# Editing a nanobody against a bacterial prolyl isomerase

A pocket lined with aromatic rings and edged with charges poses a chemical problem: a binder must cover greasy surface without stranding polar groups away from water. Here that site belonged to a bacterial peptidyl-prolyl cis-trans isomerase, and the binder was a nanobody.

Target: MRISSSLVLAGLLAAPFAAAQAAGPVTTASGLVYESLKDGTGESPKATDTVKVHYKGTFLDGKEFDSSYKRGEPTSFPLNRVIPCWTEGVQRMKPGGKAKLTCPPAIAYGAAGAGGVIPPNATLNFEVELISVGR

Starting nanobody: QVQLVETGGGLVQAGGSLRLSCATSGFTYDILLSGWYRQAPGKERELVASILSNGRIYYADSVKGRFTISRDNAKNTISLEMNSLKPDDTAVYYCNIGALLMRTNDNWGQGTQVTVSS

Predicted complex (target, then binder):
Amino acid sequence: MRISSSLVLAGLLAAPFAAAQAAGPVTTASGLVYESLKDGTGESPKATDTVKVHYKGTFLDGKEFDSSYKRGEPTSFPLNRVIPCWTEGVQRMKPGGKAKLTCPPAIAYGAAGAGGVIPPNATLNFEVELISVGR
Amino acid sequence: QVQLVETGGGLVQAGGSLRLSCATSGFTYDILLSGWYRQAPGKERELVASILSNGRIYYADSVKGRFTISRDNAKNTISLEMNSLKPDDTAVYYCNIGALLMRTNDNWGQGTQVTVSS
Repeated sequence: MRISSSLVLAGLLAAPFAAAQAAGPVTTASGLVYESLKDGTGESPKATDTVKVHYKGTFLDGKEFDSSYKRGEPTSFPLNRVIPCWTEGVQRMKPGGKAKLTCPPAIAYGAAGAGGVIPPNATLNFEVELISVGR
Repeated sequence: QVQLVETGGGLVQAGGSLRLSCATSGFTYDILLSGWYRQAPGKERELVASILSNGRIYYADSVKGRFTISRDNAKNTISLEMNSLKPDDTAVYYCNIGALLMRTNDNWGQGTQVTVSS
């Protein structure tokens, strides 16, 4: 008689689902390691959106190679034109959220590296704060 | 759409100099990385020099000490001063813009031909 609650299993009240979100980092099929640091609200960006972010990028030894904080303002990127790690990872975020992304070379800059800044086969860490989505 | 217009190429004798200029417009994102690339006949396009918005510069070993990259943010132009030119510098030269996080932009200009004769 009380079967209507079965539709809630789509992820609204499932305790295992809530516990999984409270767990630490997750590794996706691409090799992205995603860790939410602060939950955002609203709708996640799609790959075709422009995202406005604060971020910093570091090598595994902690040396910084890029930072919007050092430039003093957020940076906007078309999400489908960034490295694959970001295209996937930022779509898991919501406005106001923060996340740590660990990007193995296959979803970052590979064997080629980038611009004389990123060496070949580098694994990179990013801390990303999603400010807004420009649809 | 990003627009990239390269100028300043030409025919020059070995040991000569050229100054390339690249006019950029139509971008809808912050420009954090600017670069010059070249493609010789039968070869892949290669990075020659790049400059970050924080002033950090990279040169390929083959051009280091001979080429100088600069960017004028007020005029949205990227320049490449090429000195002590060699026949091996013969190529079509292209500029591009973006950010370190961005993949190579598919929207290239027509480039400017540099030919260095012996």

All structures and binding effects here are model predictions, not experimental findings. Numbering runs sequentially along each chain, without an antibody scheme. Each step edited the current lead, the best nanobody so far, in its binding loops, CDR1 to CDR3.

## Step 1: serine 53 to arginine

Ser53 in CDR2 grazed the target's Arg71. With arginine, the nanobody was predicted to rank below the current lead, and the edit was dropped. Arg53 formed a salt bridge with target Glu73 but also pressed against Arg71, where repulsion may have outweighed the gain.

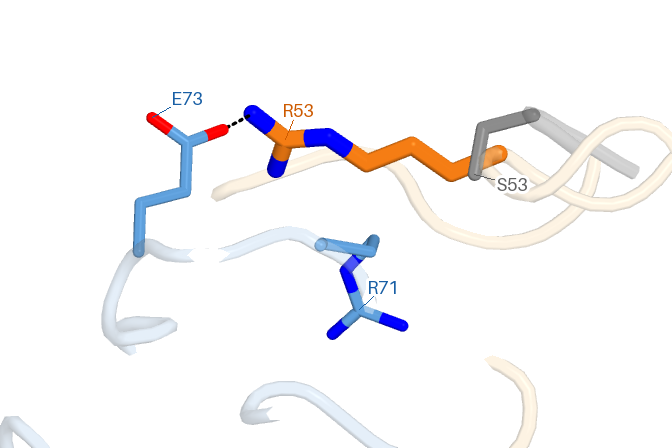
Serine 53 to arginine beside Arg71 and Glu73, with the old side chain gray, the new one orange and target residues blue. These views use one predicted model apiece and draw its polar contacts as dashes; the description keeps to bonds found in a majority of the models.

## Step 2: threonine 104 to aspartate

Thr104 in CDR3 had no lasting target contact. The variant was predicted to preserve affinity and was not adopted. Asp104 only brushed target Arg81, perhaps too lightly to matter.

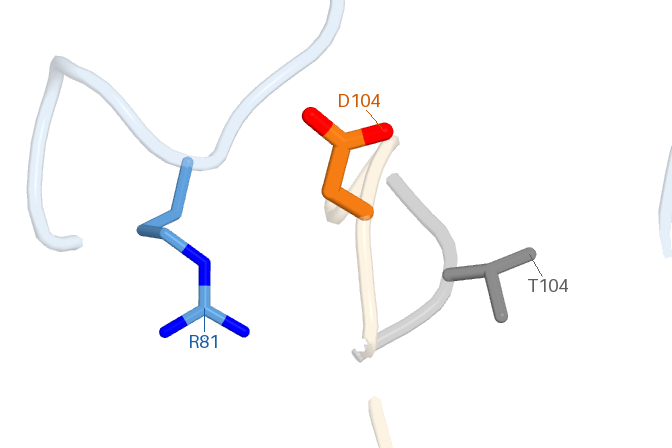
Threonine 104 to aspartate, with target Arg81.

## Step 3: isoleucine 31 to asparagine, asparagine 54 to serine, arginine 56 to tyrosine

Ile31 in CDR1 and Asn54 in CDR2 lacked stable contacts, while nearby Arg56 skimmed target Phe65 and Val117. The computed verdict was improved binding, and this became the current lead. Asn31 hydrogen-bonded to target Asp66, Tyr56 rested against Val117, and Ser54 stayed free. Either new contact could have helped, but this step could not separate them.

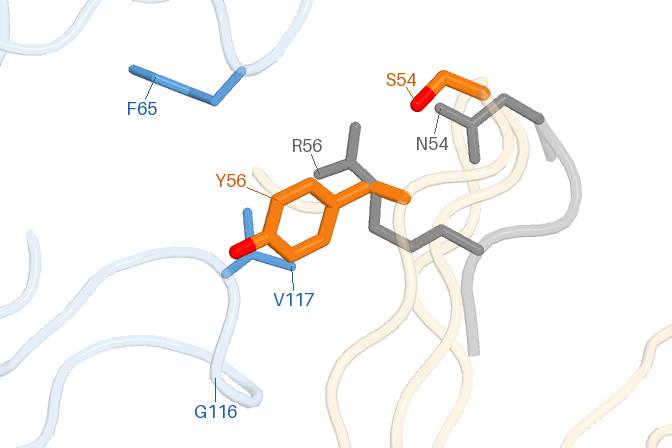
Arginine 56 to tyrosine and asparagine 54 to serine, with target Phe65, Gly116 and Val117.

## Step 4: tyrosine 29 to valine

Tyr29 in CDR1 lay against target Pro78. The variant's predicted affinity sank below the current lead's, so tyrosine stayed. Val29 held no contact, probably being too short to reach the proline ring.

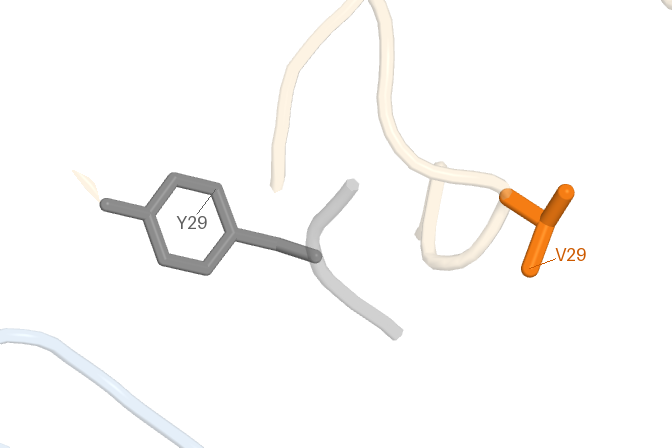
Tyrosine 29 to valine, with the old binder laid onto the new pose.

## Step 5: threonine 104 to aspartate

Thr104 still had no regular partner. In silico, affinity improved over the current lead, and the edit was kept. Asp104 again only brushed target Arg81, while the binder's Asn31 gained contact with target Phe77. These contacts do not clearly explain the difference from step 2.

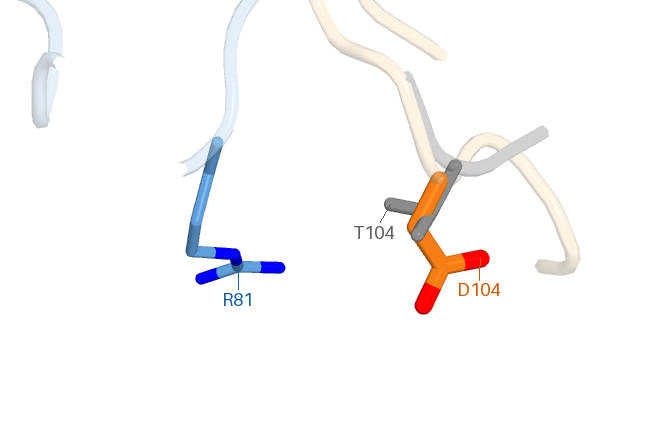
Threonine 104 to aspartate, near target Arg81.

## Step 6: leucine 32 to phenylalanine, isoleucine 57 to threonine

Neither Leu32 in CDR1 nor Ile57 in CDR2 consistently touched the target. Modelled affinity improved, and both edits were carried forward. Phe32 stayed unengaged and Thr57 grazed target Val117. Elsewhere, the binder's Leu33 met Val117, and its Arg103 reached target Asn80 and Ile83 while releasing Thr87. The benefit may have been indirect, and neither edit can claim it alone.

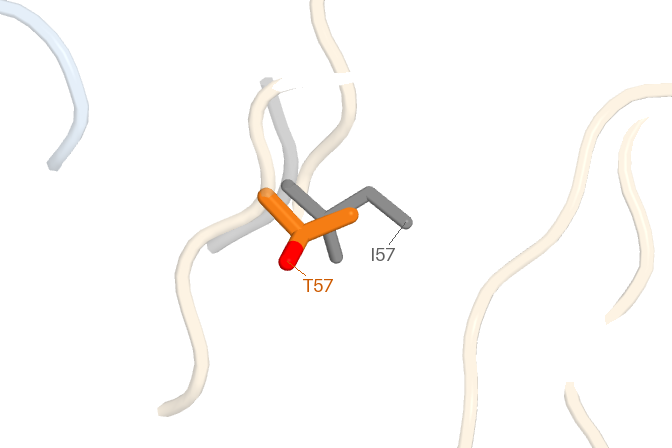
Isoleucine 57 to threonine, with no target residue close enough to draw.

## Step 7: methionine 102 to glycine

Met102 in CDR3 stretched across target Phe77, Pro78 and Arg81. With glycine, the nanobody was predicted to rank far below the current lead, so methionine stayed. Gly102 scarcely reached target Arg81 and Val82, and the binder's Arg103 lost contacts too. Removing the side chain probably both uncovered hydrophobic surface and loosened the loop.

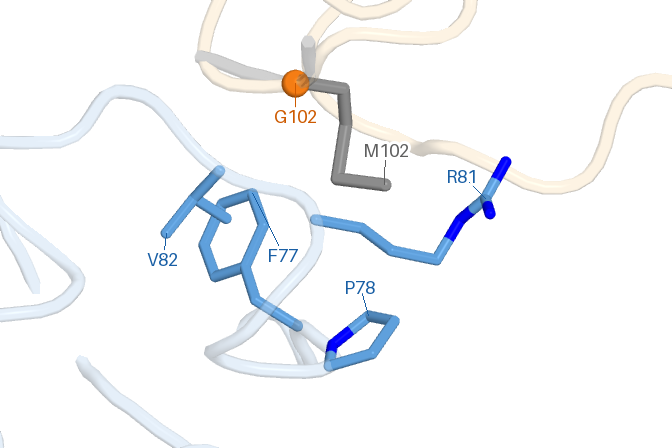
Methionine 102 to glycine, with target Phe77, Pro78, Arg81 and Val82.

## Step 8: leucine 101 to proline

Leu101 in CDR3 sat among target Tyr55, Phe77, Ile83, Trp86 and Phe126, its backbone hydrogen-bonded to Ile83 and Tyr109. The variant was predicted to lower affinity sharply and was discarded. Pro101 kept the same partners, so those alone do not explain the drop. Proline restricts the backbone and lacks an amide hydrogen, which may have strained the fit; the binder's Leu33, Leu52 and Tyr56 also lost contacts.

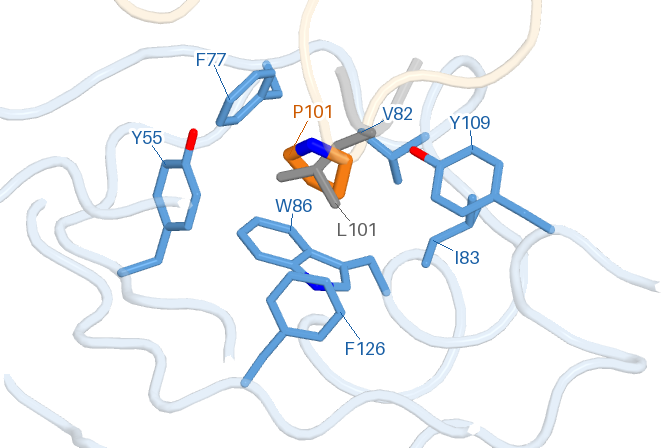
Leucine 101 to proline, among target Tyr55, Phe77, Ile83, Trp86, Tyr109 and Phe126.

## Step 9: serine 53 to arginine

Ser53 now lightly touched target Asp66 and Arg71. The computed verdict was steady binding, and serine remained. Arg53 leaned on Arg71 without the earlier close charge approach or salt bridge, so it apparently brought neither penalty nor benefit.

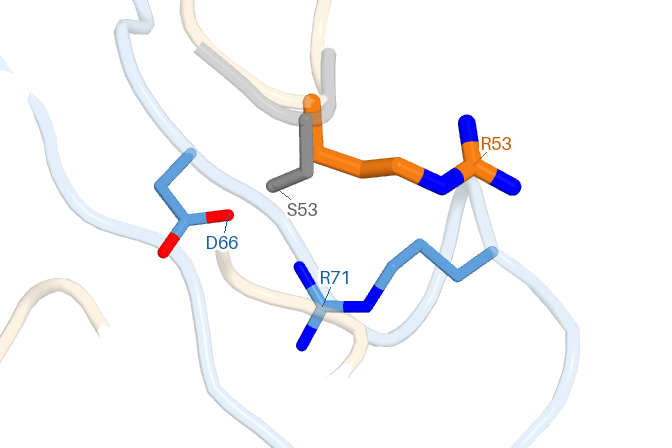
Serine 53 to arginine, with target Asp66 and Arg71.

## Step 10: tyrosine 29 to arginine, aspartate 30 to lysine, tyrosine 56 to tryptophan

In CDR1, Tyr29 skimmed target Ser76 and Pro78, and Asp30 formed a salt bridge with target Arg71, close to Glu73. In CDR2, Tyr56 contacted target Lys63 and Val117. Predicted affinity sank far below the current lead's, and all three edits were dropped. Arg29 merely grazed Glu73, Lys30 grazed Ser76, and Trp56 kept only Val117. Losing the salt bridge plausibly contributed, although no edit was isolated.

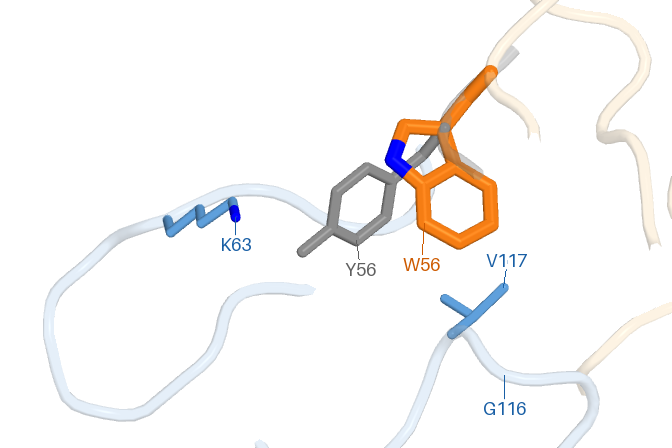
Tyrosine 56 to tryptophan, with target Lys63, Gly116 and Val117.

## Step 11: asparagine 31 to isoleucine

This edit reversed part of step 3, replacing an Asn31 that rested on target Phe77. In silico, affinity declined steeply, so asparagine stayed. Ile31 found no stable partner, and the binder's Asp30 and Leu33 lost contacts. A new salt bridge from its Asp104 to target Arg81 did not compensate. Asparagine probably helped seat CDR1.

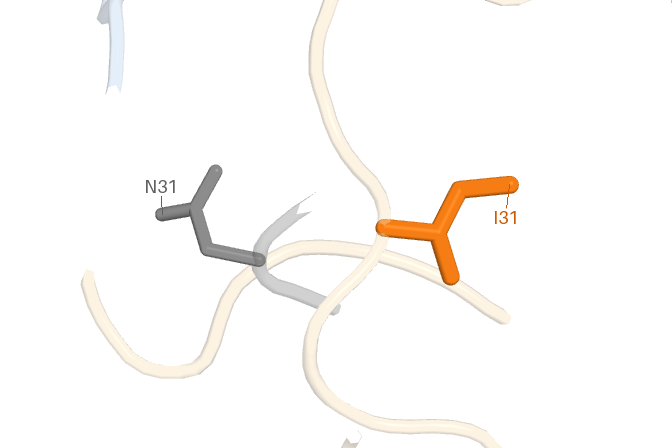
Asparagine 31 to isoleucine, with the old binder laid onto the new pose.

## Step 12: tyrosine 58 to tryptophan

Tyr58 in CDR2 lay over target Gly116. Modelled affinity was maintained, and the current lead stood. Trp58 covered the same glycine, suggesting that a larger ring had little more to gain.

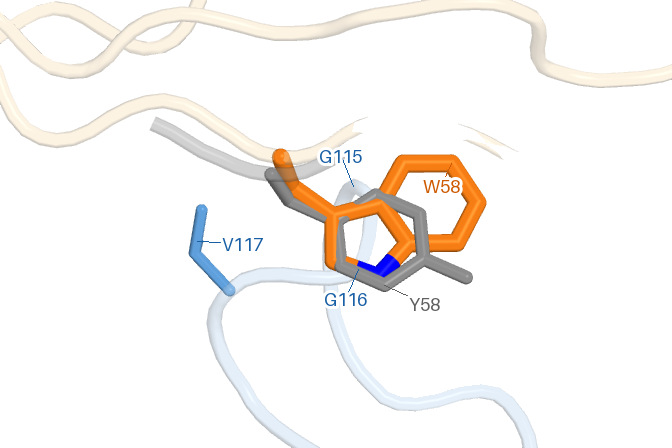
Tyrosine 58 to tryptophan, with target Gly115, Gly116 and Val117.

## Step 13: serine 54 to aspartate

Ser54 in CDR2 brushed target Phe65. With aspartate, the nanobody was predicted to rank below the current lead, so serine stayed. Asp54 made glancing contact with target Phe65 and Lys70, while the binder's Leu52 lost its hold on Phe65. A charge without a firm partner may have been costly beside that ring.

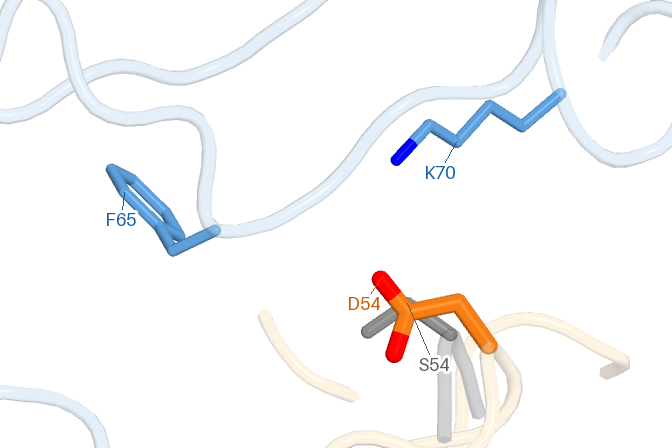
Serine 54 to aspartate, with target Phe65 and Lys70.

## Step 14: tyrosine 58 to phenylalanine

The binder's Tyr58 still covered target Gly116. Predicted affinity stayed level with the current lead's, and tyrosine was retained. Phe58 made the same contact, so the hydroxyl seemed dispensable.

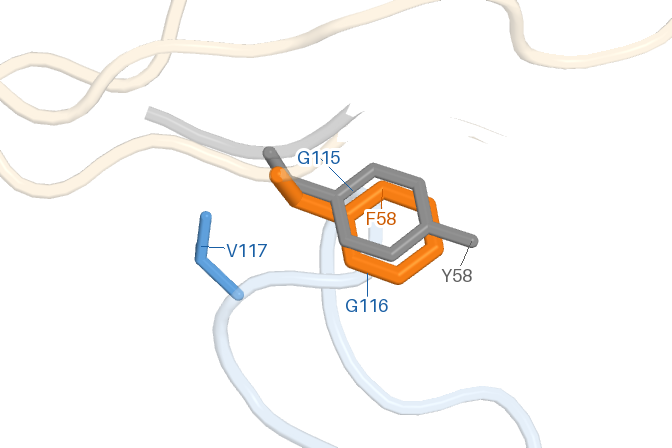
Tyrosine 58 to phenylalanine, with target Gly115, Gly116 and Val117.

## Step 15: aspartate 104 to asparagine

Asp104 in CDR3 was just within reach of target Arg81. The variant was predicted to preserve affinity and was set aside. Asn104 had no lasting contact, suggesting that negative charge was not essential here.

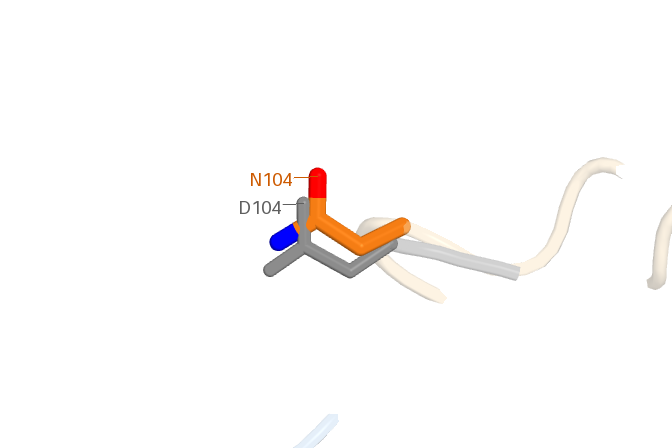
Aspartate 104 to asparagine, with no target residue close enough to draw.

## Step 16: leucine 100 to phenylalanine

Leu100 in CDR3 nestled against target Phe65 and Asp66. The computed verdict was improved binding, and the edit was kept. Phe100 retained both partners and added target Tyr109 and Ile118, probably because its broader ring filled this largely hydrophobic space better.

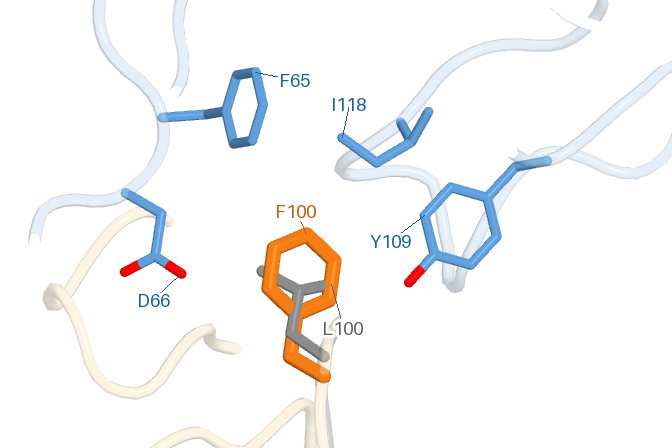
Leucine 100 to phenylalanine, with target Phe65, Asp66, Tyr109 and Ile118.

## The resulting design

The best design combined the edits from steps 3, 5, 6 and 16. It was predicted to bind far better than the start, with a confidently modelled interface.

Final nanobody: QVQLVETGGGLVQAGGSLRLSCATSGFTYDNFLSGWYRQAPGKERELVASILSSGYTYYADSVKGRFTISRDNAKNTISLEMNSLKPDDTAVYYCNIGAFLMRDNDNWGQGTQVTVSS

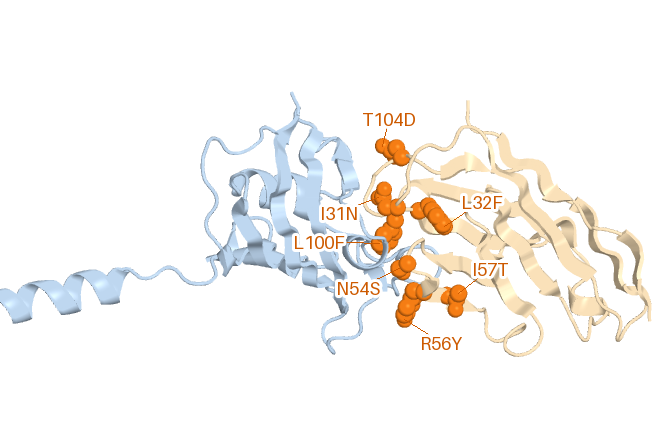
The final complex, with the target pale blue, the binder pale orange and side chains that differ from the start as orange spheres.

## What this target wants

The predictions favored a hydrophobic CDR3 core: phenylalanine at 100, leucine at 101 in the aromatic pocket, and methionine at 102 across target Phe77 and Pro78. The binder's Arg103 supported this with hydrogen bonds to the target backbone from Asn80 to Val82.

Around that core, they favored asparagine at binder position 31, tyrosine over valine at 29, and serine at 53 and 54. Every aromatic tried at 58 served about equally, as did aspartate and asparagine at 104. The binder's Tyr56 ended up against target Phe59, Lys63, Phe65 and Val117, but like its Phe32 and Thr57, it was never tested alone.

The predictions argued most strongly against proline at 101, glycine at 102, isoleucine at 31, and the combination of positive charges at 29 and 30 with tryptophan at 56. Added charge in CDR2 also looked best avoided: aspartate at 54 lowered predicted affinity, and arginine at 53 never raised it.